Student: The target is the hydrogen peroxide-inducible genes activator from Pseudomonadota.

Target sequence: MIKLRDLEYLTAIDKHKHFGKAAQSCFVSQPTLSGQLMKLEEQLGLQLVERHRRNVMLTPAGEQLVKEARKVLQAAGQFESCAKALLDPFAGDLHLGLIPTLAPYLLPHIMADLNKALPNINFFLHENQTKVLLQELDEGKLDVLILPYLDEMDKFESYQLFDEPLMLATPKNHRLANKKDLSLSDLHDEKILTLADGHCLKDQAMGYCFSAGAKEDNSFQATSLETLRHMVASGMGITLLPALAAQGNLASDTIHYGQFQAPVPVRGISLVIRPNYSRMQCVRSIVASVRKSLNGIIT

Starting minibinder: GGIYLYVDFDLDDDFFDDDDDDDEILVFDDDDLDLVIEFDPDGRFTLTAEIRNPDDAQLAELFRRAYDLFYAARWRRRRR

Computed backbone of the complex, before any changes:
Amino acid sequence: MIKLRDLEYLTAIDKHKHFGKAAQSCFVSQPTLSGQLMKLEEQLGLQLVERHRRNVMLTPAGEQLVKEARKVLQAAGQFESCAKALLDPFAGDLHLGLIPTLAPYLLPHIMADLNKALPNINFFLHENQTKVLLQELDEGKLDVLILPYLDEMDKFESYQLFDEPLMLATPKNHRLANKKDLSLSDLHDEKILTLADGHCLKDQAMGYCFSAGAKEDNSFQATSLETLRHMVASGMGITLLPALAAQGNLASDTIHYGQFQAPVPVRGISLVIRPNYSRMQCVRSIVASVRKSLNGIIT
Amino acid sequence: GGIYLYVDFDLDDDFFDDDDDDDEILVFDDDDLDLVIEFDPDGRFTLTAEIRNPDDAQLAELFRRAYDLFYAARWRRRRR
Repeated sequence: MIKLRDLEYLTAIDKHKHFGKAAQSCFVSQPTLSGQLMKLEEQLGLQLVERHRRNVMLTPAGEQLVKEARKVLQAAGQFESCAKALLDPFAGDLHLGLIPTLAPYLLPHIMADLNKALPNINFFLHENQTKVLLQELDEGKLDVLILPYLDEMDKFESYQLFDEPLMLATPKNHRLANKKDLSLSDLHDEKILTLADGHCLKDQAMGYCFSAGAKEDNSFQATSLETLRHMVASGMGITLLPALAAQGNLASDTIHYGQFQAPVPVRGISLVIRPNYSRMQCVRSIVASVRKSLNGIIT
Repeated sequence: GGIYLYVDFDLDDDFFDDDDDDDEILVFDDDDLDLVIEFDPDGRFTLTAEIRNPDDAQLAELFRRAYDLFYAARWRRRRR
């Protein structure tokens, strides 16, 4: 009989590409992990891992079976979550993932109400990029994500929270600063500062900009919204920022944030969970609380 | 409940990491916030924060302060 622990070892090798790091993540010695993987391979009659002096990689069979291993581990995780929810659905730990273009600007608005609504929950807030968050949600390491809904999330369940407008950020002396009736068409022939690849916001913002006849400024791509804001403040260009990030502080006194007239460019923010997630009472409370907290701020 | 914040994302190769010194940890510890910012030799920046006995009136400011400290530390490490 295949053991769940052996599947954990296989997925850890896929993640870390290193026996020592994989063993550390599974809280076993490297010889134990290596020996258990060899036993798994013997049981299956397949080589799953190629071991070279310095490199570890999955074979084609290993790549196929690691996908199946993740499905099994996810189902086992749902079994455990269900058992915990039967004890007390409103107590314990809740692991919530958010993306970098949202978390710093959303969390200050929602966490007081969430803590009040769910006082017996310990909130573990994880900020990372979309790809990592989706993998950790699938693996059961995270319970809930808050992020823009994407087509690659169709295997998950989602609940719309709010539509976040995108704002135009310019230096205060820019021709579009304080323009009445600002529209996307005003971006025609403008060059737009962008985030580095890996941020969903880049693709969302550039979709609107290209449709308006704007072009990407490829001279430098910011690694964060705060860097992008500094670039605008220094006069390097203009950009689109999500509305929650378009809030004044001392650094933003040199920036104008313009609101577009209809049709307003938006990104739809959703709560995302695994199918058949067991703690739906908590999920419903979170959805209600976040929608309420943002009412009057964005919608 | 307790409130814990973990920020951990891989930076592209824009950042220069200085391995000569072992001063890669910034700690801020007061009655309401325990904050650690770590600089990974691989250029990864991490923030770990625990909000102690949060008063609802202070939570928004504590989150803003934690992120302000984090991004200020990242900016200084750009060596500009």

Tutor: All structures and binding effects here are computed predictions, not measurements.

Student: Suppose F63L+R64L is introduced into the binder. What happens to binding?

Tutor: Probably little, so the start remains the running best. In the binder's helix, L63 keeps F63's contacts with target L107, P108 and M111 but loses L125. L64 still meets target P108 and adds N249. New contacts elsewhere, including binder F15 against target T227, may offset the loss.

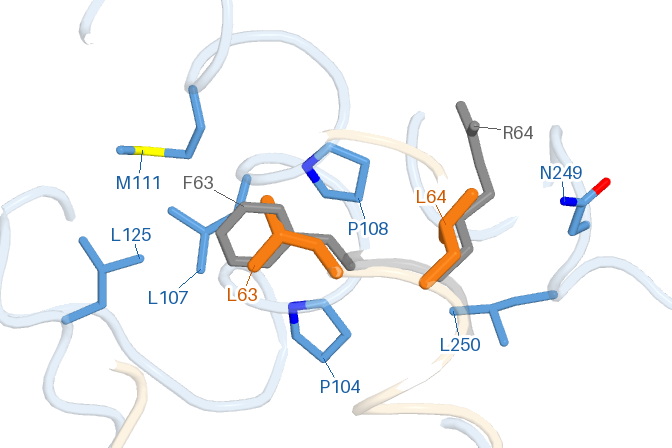
F63L+R64L near target L107, P108, M111, L125 and N249, with old side chains gray, new ones orange and target residues blue. These views use one predicted model apiece and draw its polar contacts as dashes; the discussion ignores those that don't recur across predictions.

Student: Is the F15L mutant predicted to bind more strongly?

Tutor: No, it appears comparable and is not kept. Neither side chain makes lasting target contact from this loop position.

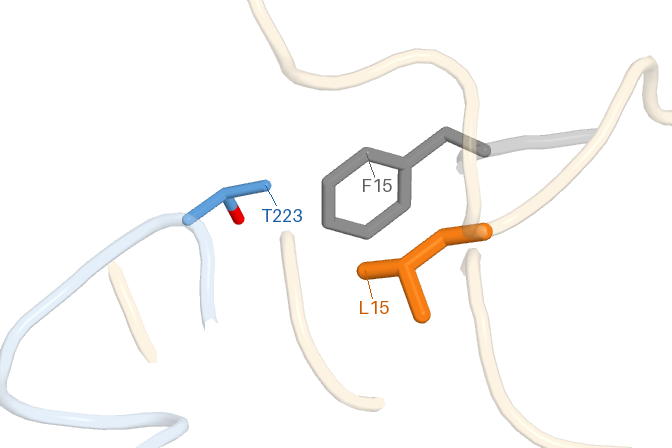
F15L with target T223.

Student: Will D14S+L59F let the binder engage the target more strongly?

Tutor: No, less strongly in the prediction, so both are dropped. Loop position 14 has no stable contact either way. In the helix, F59 keeps leucine's contact with target A112 and adds N115, while binder D56 meets target K116. These added contacts don't explain the decline, and either replacement could be responsible.

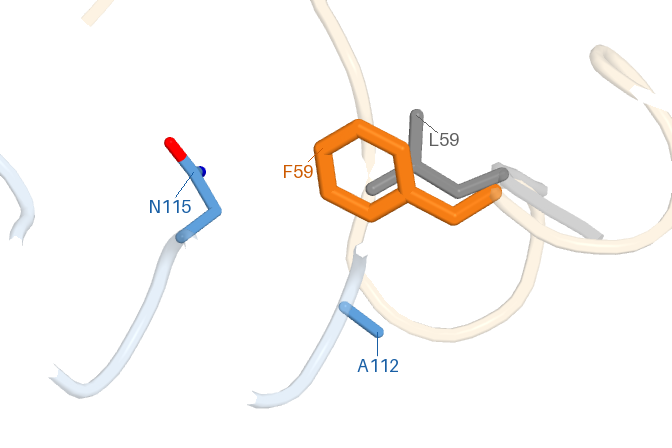
L59F with target A112 and N115.

Student: Suppose we introduce A60Y. What happens?

Tutor: Predicted binding hardly changes, so A60 stays. Alanine in the helix rests against target P108, and tyrosine also reaches H109, while binder D14 gains a hydrogen bond to target T223. There seems to be room for a ring, but no reward.

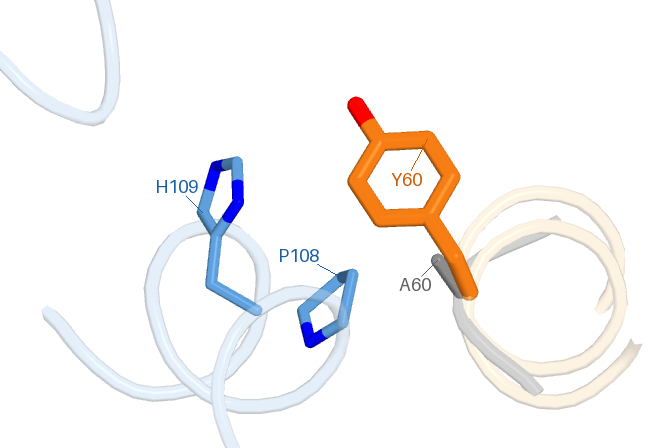
A60Y with target P108 and H109.

Student: Is L5I predicted to bind more strongly?

Tutor: No, it appears far weaker and is discarded. L5, on the binder's first strand, nestles against target L125, which isoleucine only grazes. Both are equally large and hydrophobic, so shape probably matters: isoleucine branches nearer the backbone and fills the space differently.

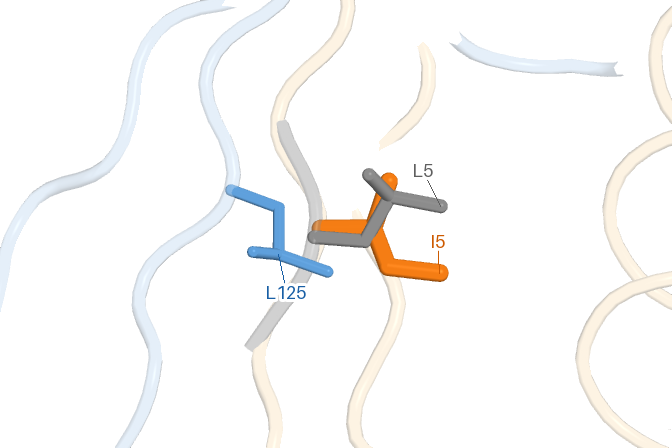
L5I with target L125.

Student: Will L5W+D12N give stronger engagement?

Tutor: No, much weaker by the prediction, and the start stays the running best. W5 still contacts target L125, and loop position 12 has no lasting contact before or after. Binder Y4 and D13 even gain contacts. Taken with L5I, this suggests a site fitted to leucine, though D12N may contribute.

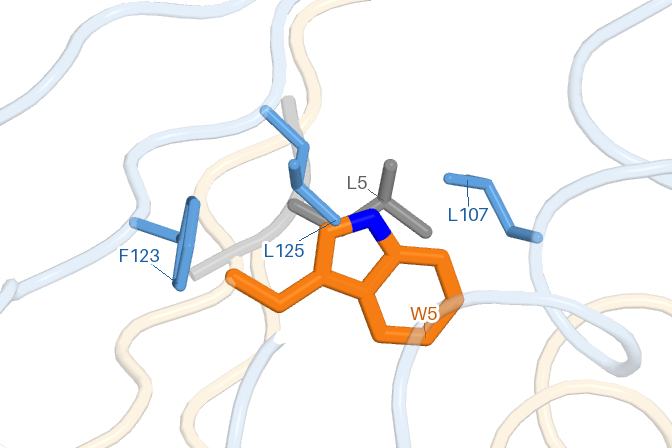
L5W with target L107, F123 and L125.

Student: Suppose Y6E is introduced. How does binding respond?

Tutor: Probably very little, so it is not adopted. Glutamate gives up tyrosine's packing against target F124 and H126 but keeps the backbone hydrogen bonds to L125 and E127. Strand pairing apparently matters more here than the ring.

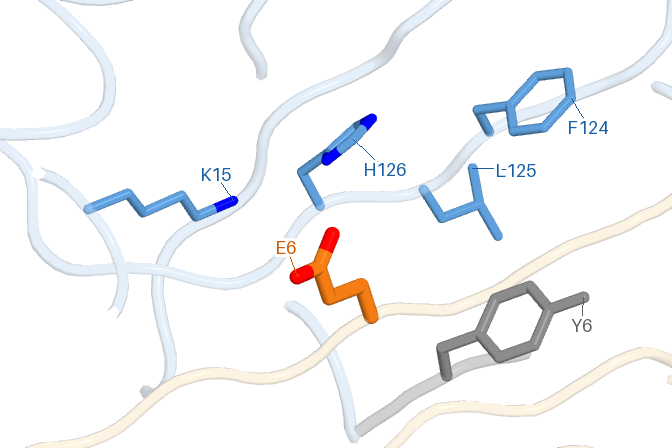
Y6E with target F124, L125 and H126.

Student: Is D14L+Y71R predicted to bind more strongly?

Tutor: No, it appears much weaker and is set aside. Originally, helix residue Y71 lies against target E226, and D14 has no regular partner. Arginine might seem suited to a glutamate, but the mutant cannot be placed reliably on the target. Its contacts are therefore unknown, and neither replacement can be singled out.

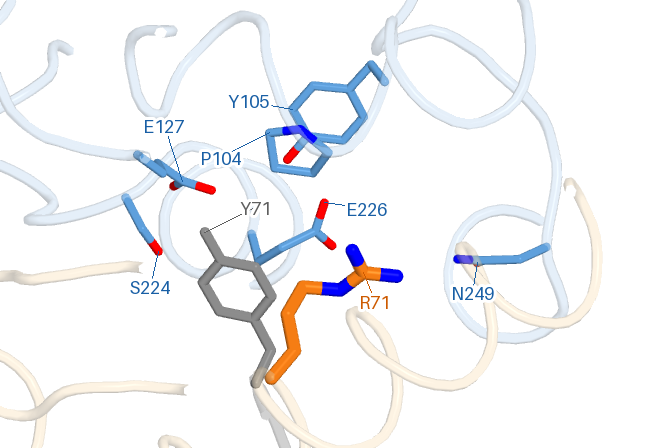
Y71R with target P104, Y105, E127 and E226.

Student: Will F9N let the binder engage more strongly?

Tutor: Yes, it is predicted to, and it becomes the running best. F9, on the first strand, touches target P100, N128 and Q129. Asparagine keeps only P100, while binder L11 now meets Q129. A smaller, polar side chain may suit these polar neighbors and let the adjoining loop settle.

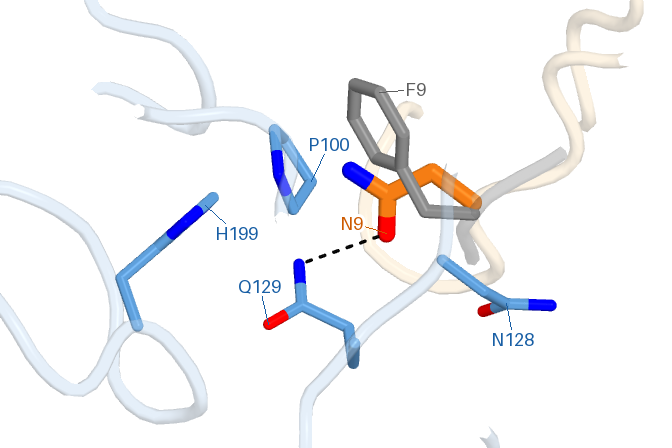
F9N with target P100, N128 and Q129.

Student: Suppose Y6E is added on top of F9N. What happens?

Tutor: Again, probably little, so Y6 stays. Packing against target F124 and H126 disappears, the backbone bonds persist, and binder L59 picks up target N115. The ring looks dispensable in both backgrounds.

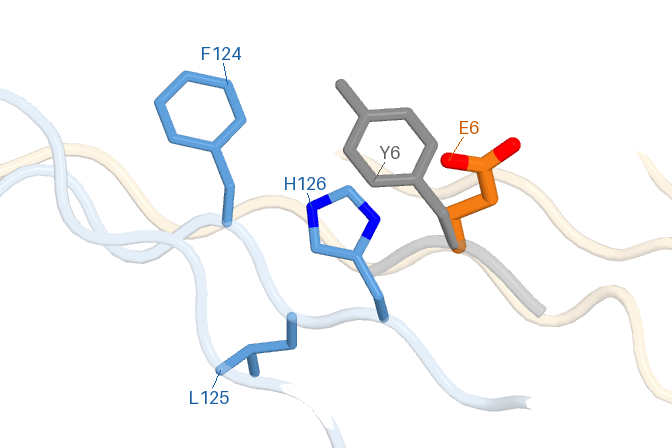
Y6E with target F124, L125 and H126.

Student: Is D56P predicted to strengthen the running best?

Tutor: No, it appears comparable and is left out. Aspartate only brushes target A112 and K116, and proline brushes just A112. Proline often disrupts helices, but is probably tolerated this near the helix's beginning.

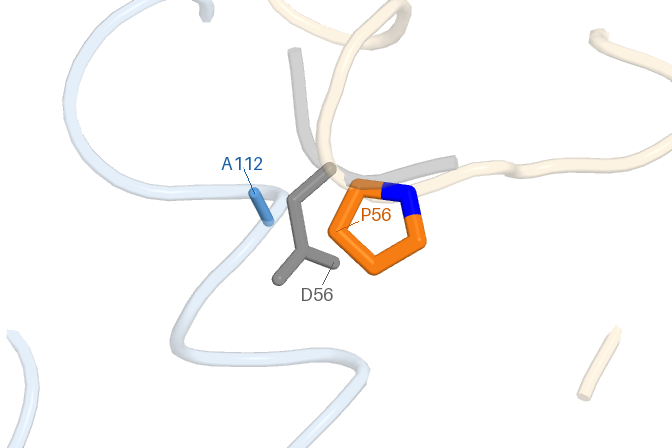
D56P with target A112.

Student: Will I3T+D12A give stronger engagement?

Tutor: No, predicted binding is far weaker, so neither is kept. In the running best, strand residue I3 leans on target N115 and loop residue D12 skims T223. The mutant has no trustworthy bound arrangement. Threonine may remove useful hydrophobic bulk, but D12 also changed in the L5W mutant, so losing that aspartate could matter too.

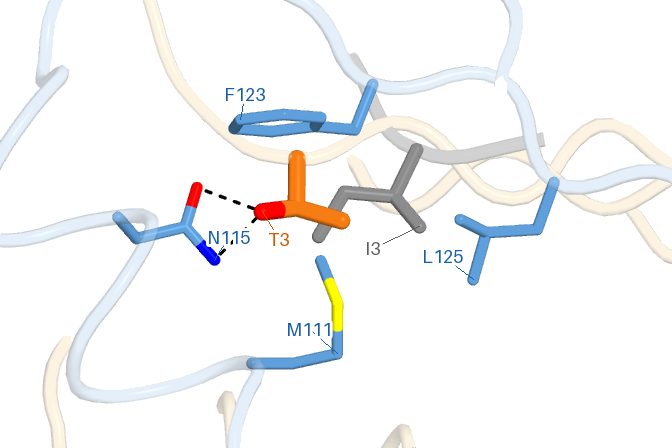
I3T with target M111, N115, F123 and L125.

Student: Suppose we introduce D22E. What happens to binding?

Tutor: Probably next to nothing, and D22 stays. The replacement preserves the charge at a loop position where neither residue holds any target contact.

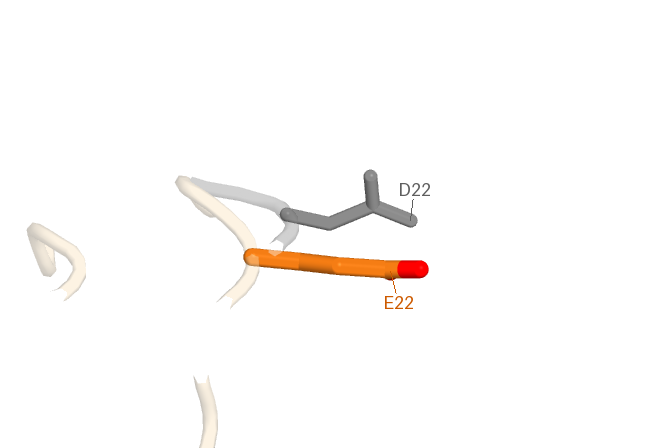
D22E, with no target residue close enough to draw.

Student: Is P54N+F70L predicted to bind more strongly?

Tutor: Yes, it appears to, and both join F9N in the running best. In a loop, N54 lightly touches target N115, where proline had no lasting contact. Helix position 70 has none with either side chain. Binder F15 gains target T227, while binder D8 loses its hydrogen bond to target N128 and binder L11 loosens from Q129. The benefit may be indirect, through the binder's own fold, and cannot be assigned to one replacement.

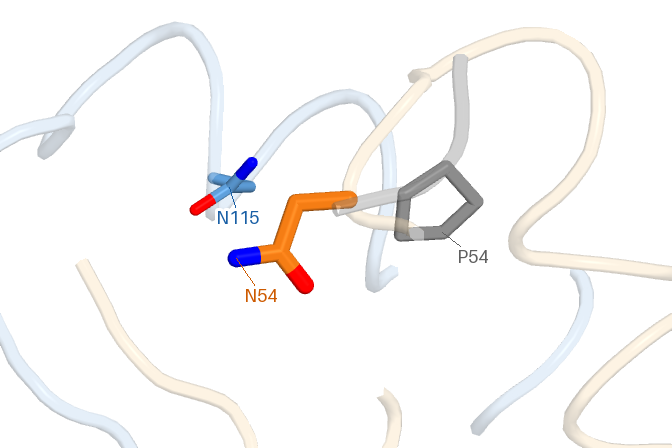
P54N with target N115.

Student: Will L11I let the binder engage more strongly?

Tutor: No, about as strongly in the prediction, so it is not kept. In its loop, leucine grazes target Q129, D197 and H199. Isoleucine sits more firmly against Q129, G198 and H199, but binder F15 loses target T227, perhaps cancelling the gain.

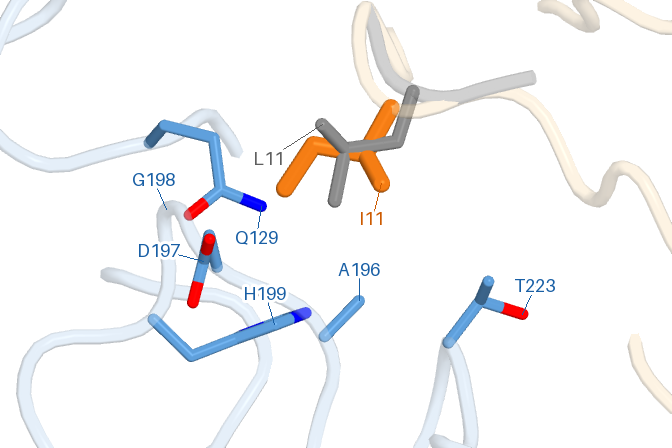
L11I with target Q129, D197, G198 and H199.

Student: Which design is best overall?

Tutor: F9N+P54N+F70L, which is predicted to bind far better than the start, with a confidently modelled interface.

Its sequence: GGIYLYVDNDLDDDFFDDDDDDDEILVFDDDDLDLVIEFDPDGRFTLTAEIRNNDDAQLAELFRRAYDLLYAARWRRRRR

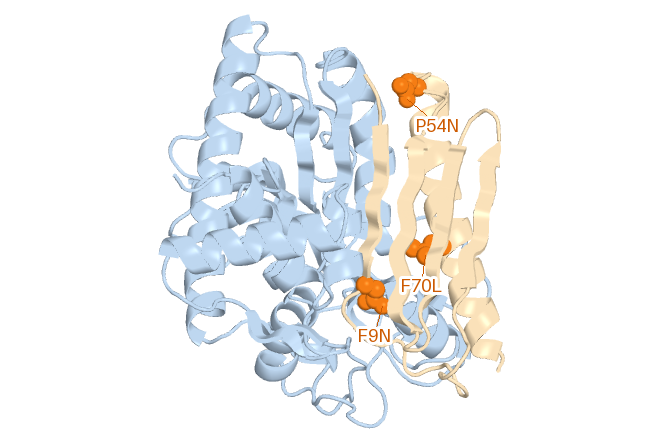
The final complex, with the target pale blue, the binder pale orange and side chains that differ from the start as orange spheres.

Student: What does this target want from a binder?

Tutor: The predictions favor a strand that pairs with the target's own, with a helix alongside. Binder G2, Y4, Y6 and D8 make backbone hydrogen bonds along target F123, L125 and E127. The clearest side-chain preference is leucine at binder position 5, against target L125. Position 6 accepts tyrosine or glutamate, and position 9 does better with small, polar asparagine than with phenylalanine.

On the helix, binder L59, A60 and F63 offer a hydrophobic face to target L107, P108, M111, A112 and L125, with apparent room for tyrosine at 60 or leucine at 63. Binder Y67 hydrogen-bonds to target E127, while binder Y71 and W75 lie against target E226 and H230. Y67 and W75 are never varied, so their importance is inferred from contacts alone. N54 and L70 are favored as a pair.

The predictions argue against isoleucine at position 5 and, less certainly, tryptophan. They also suggest caution in replacing binder I3, D12, D14, L59 or Y71, although each changes only in combination. Avoid adding bulk just to touch more of the target, since extra contacts alone do not reliably improve predicted binding.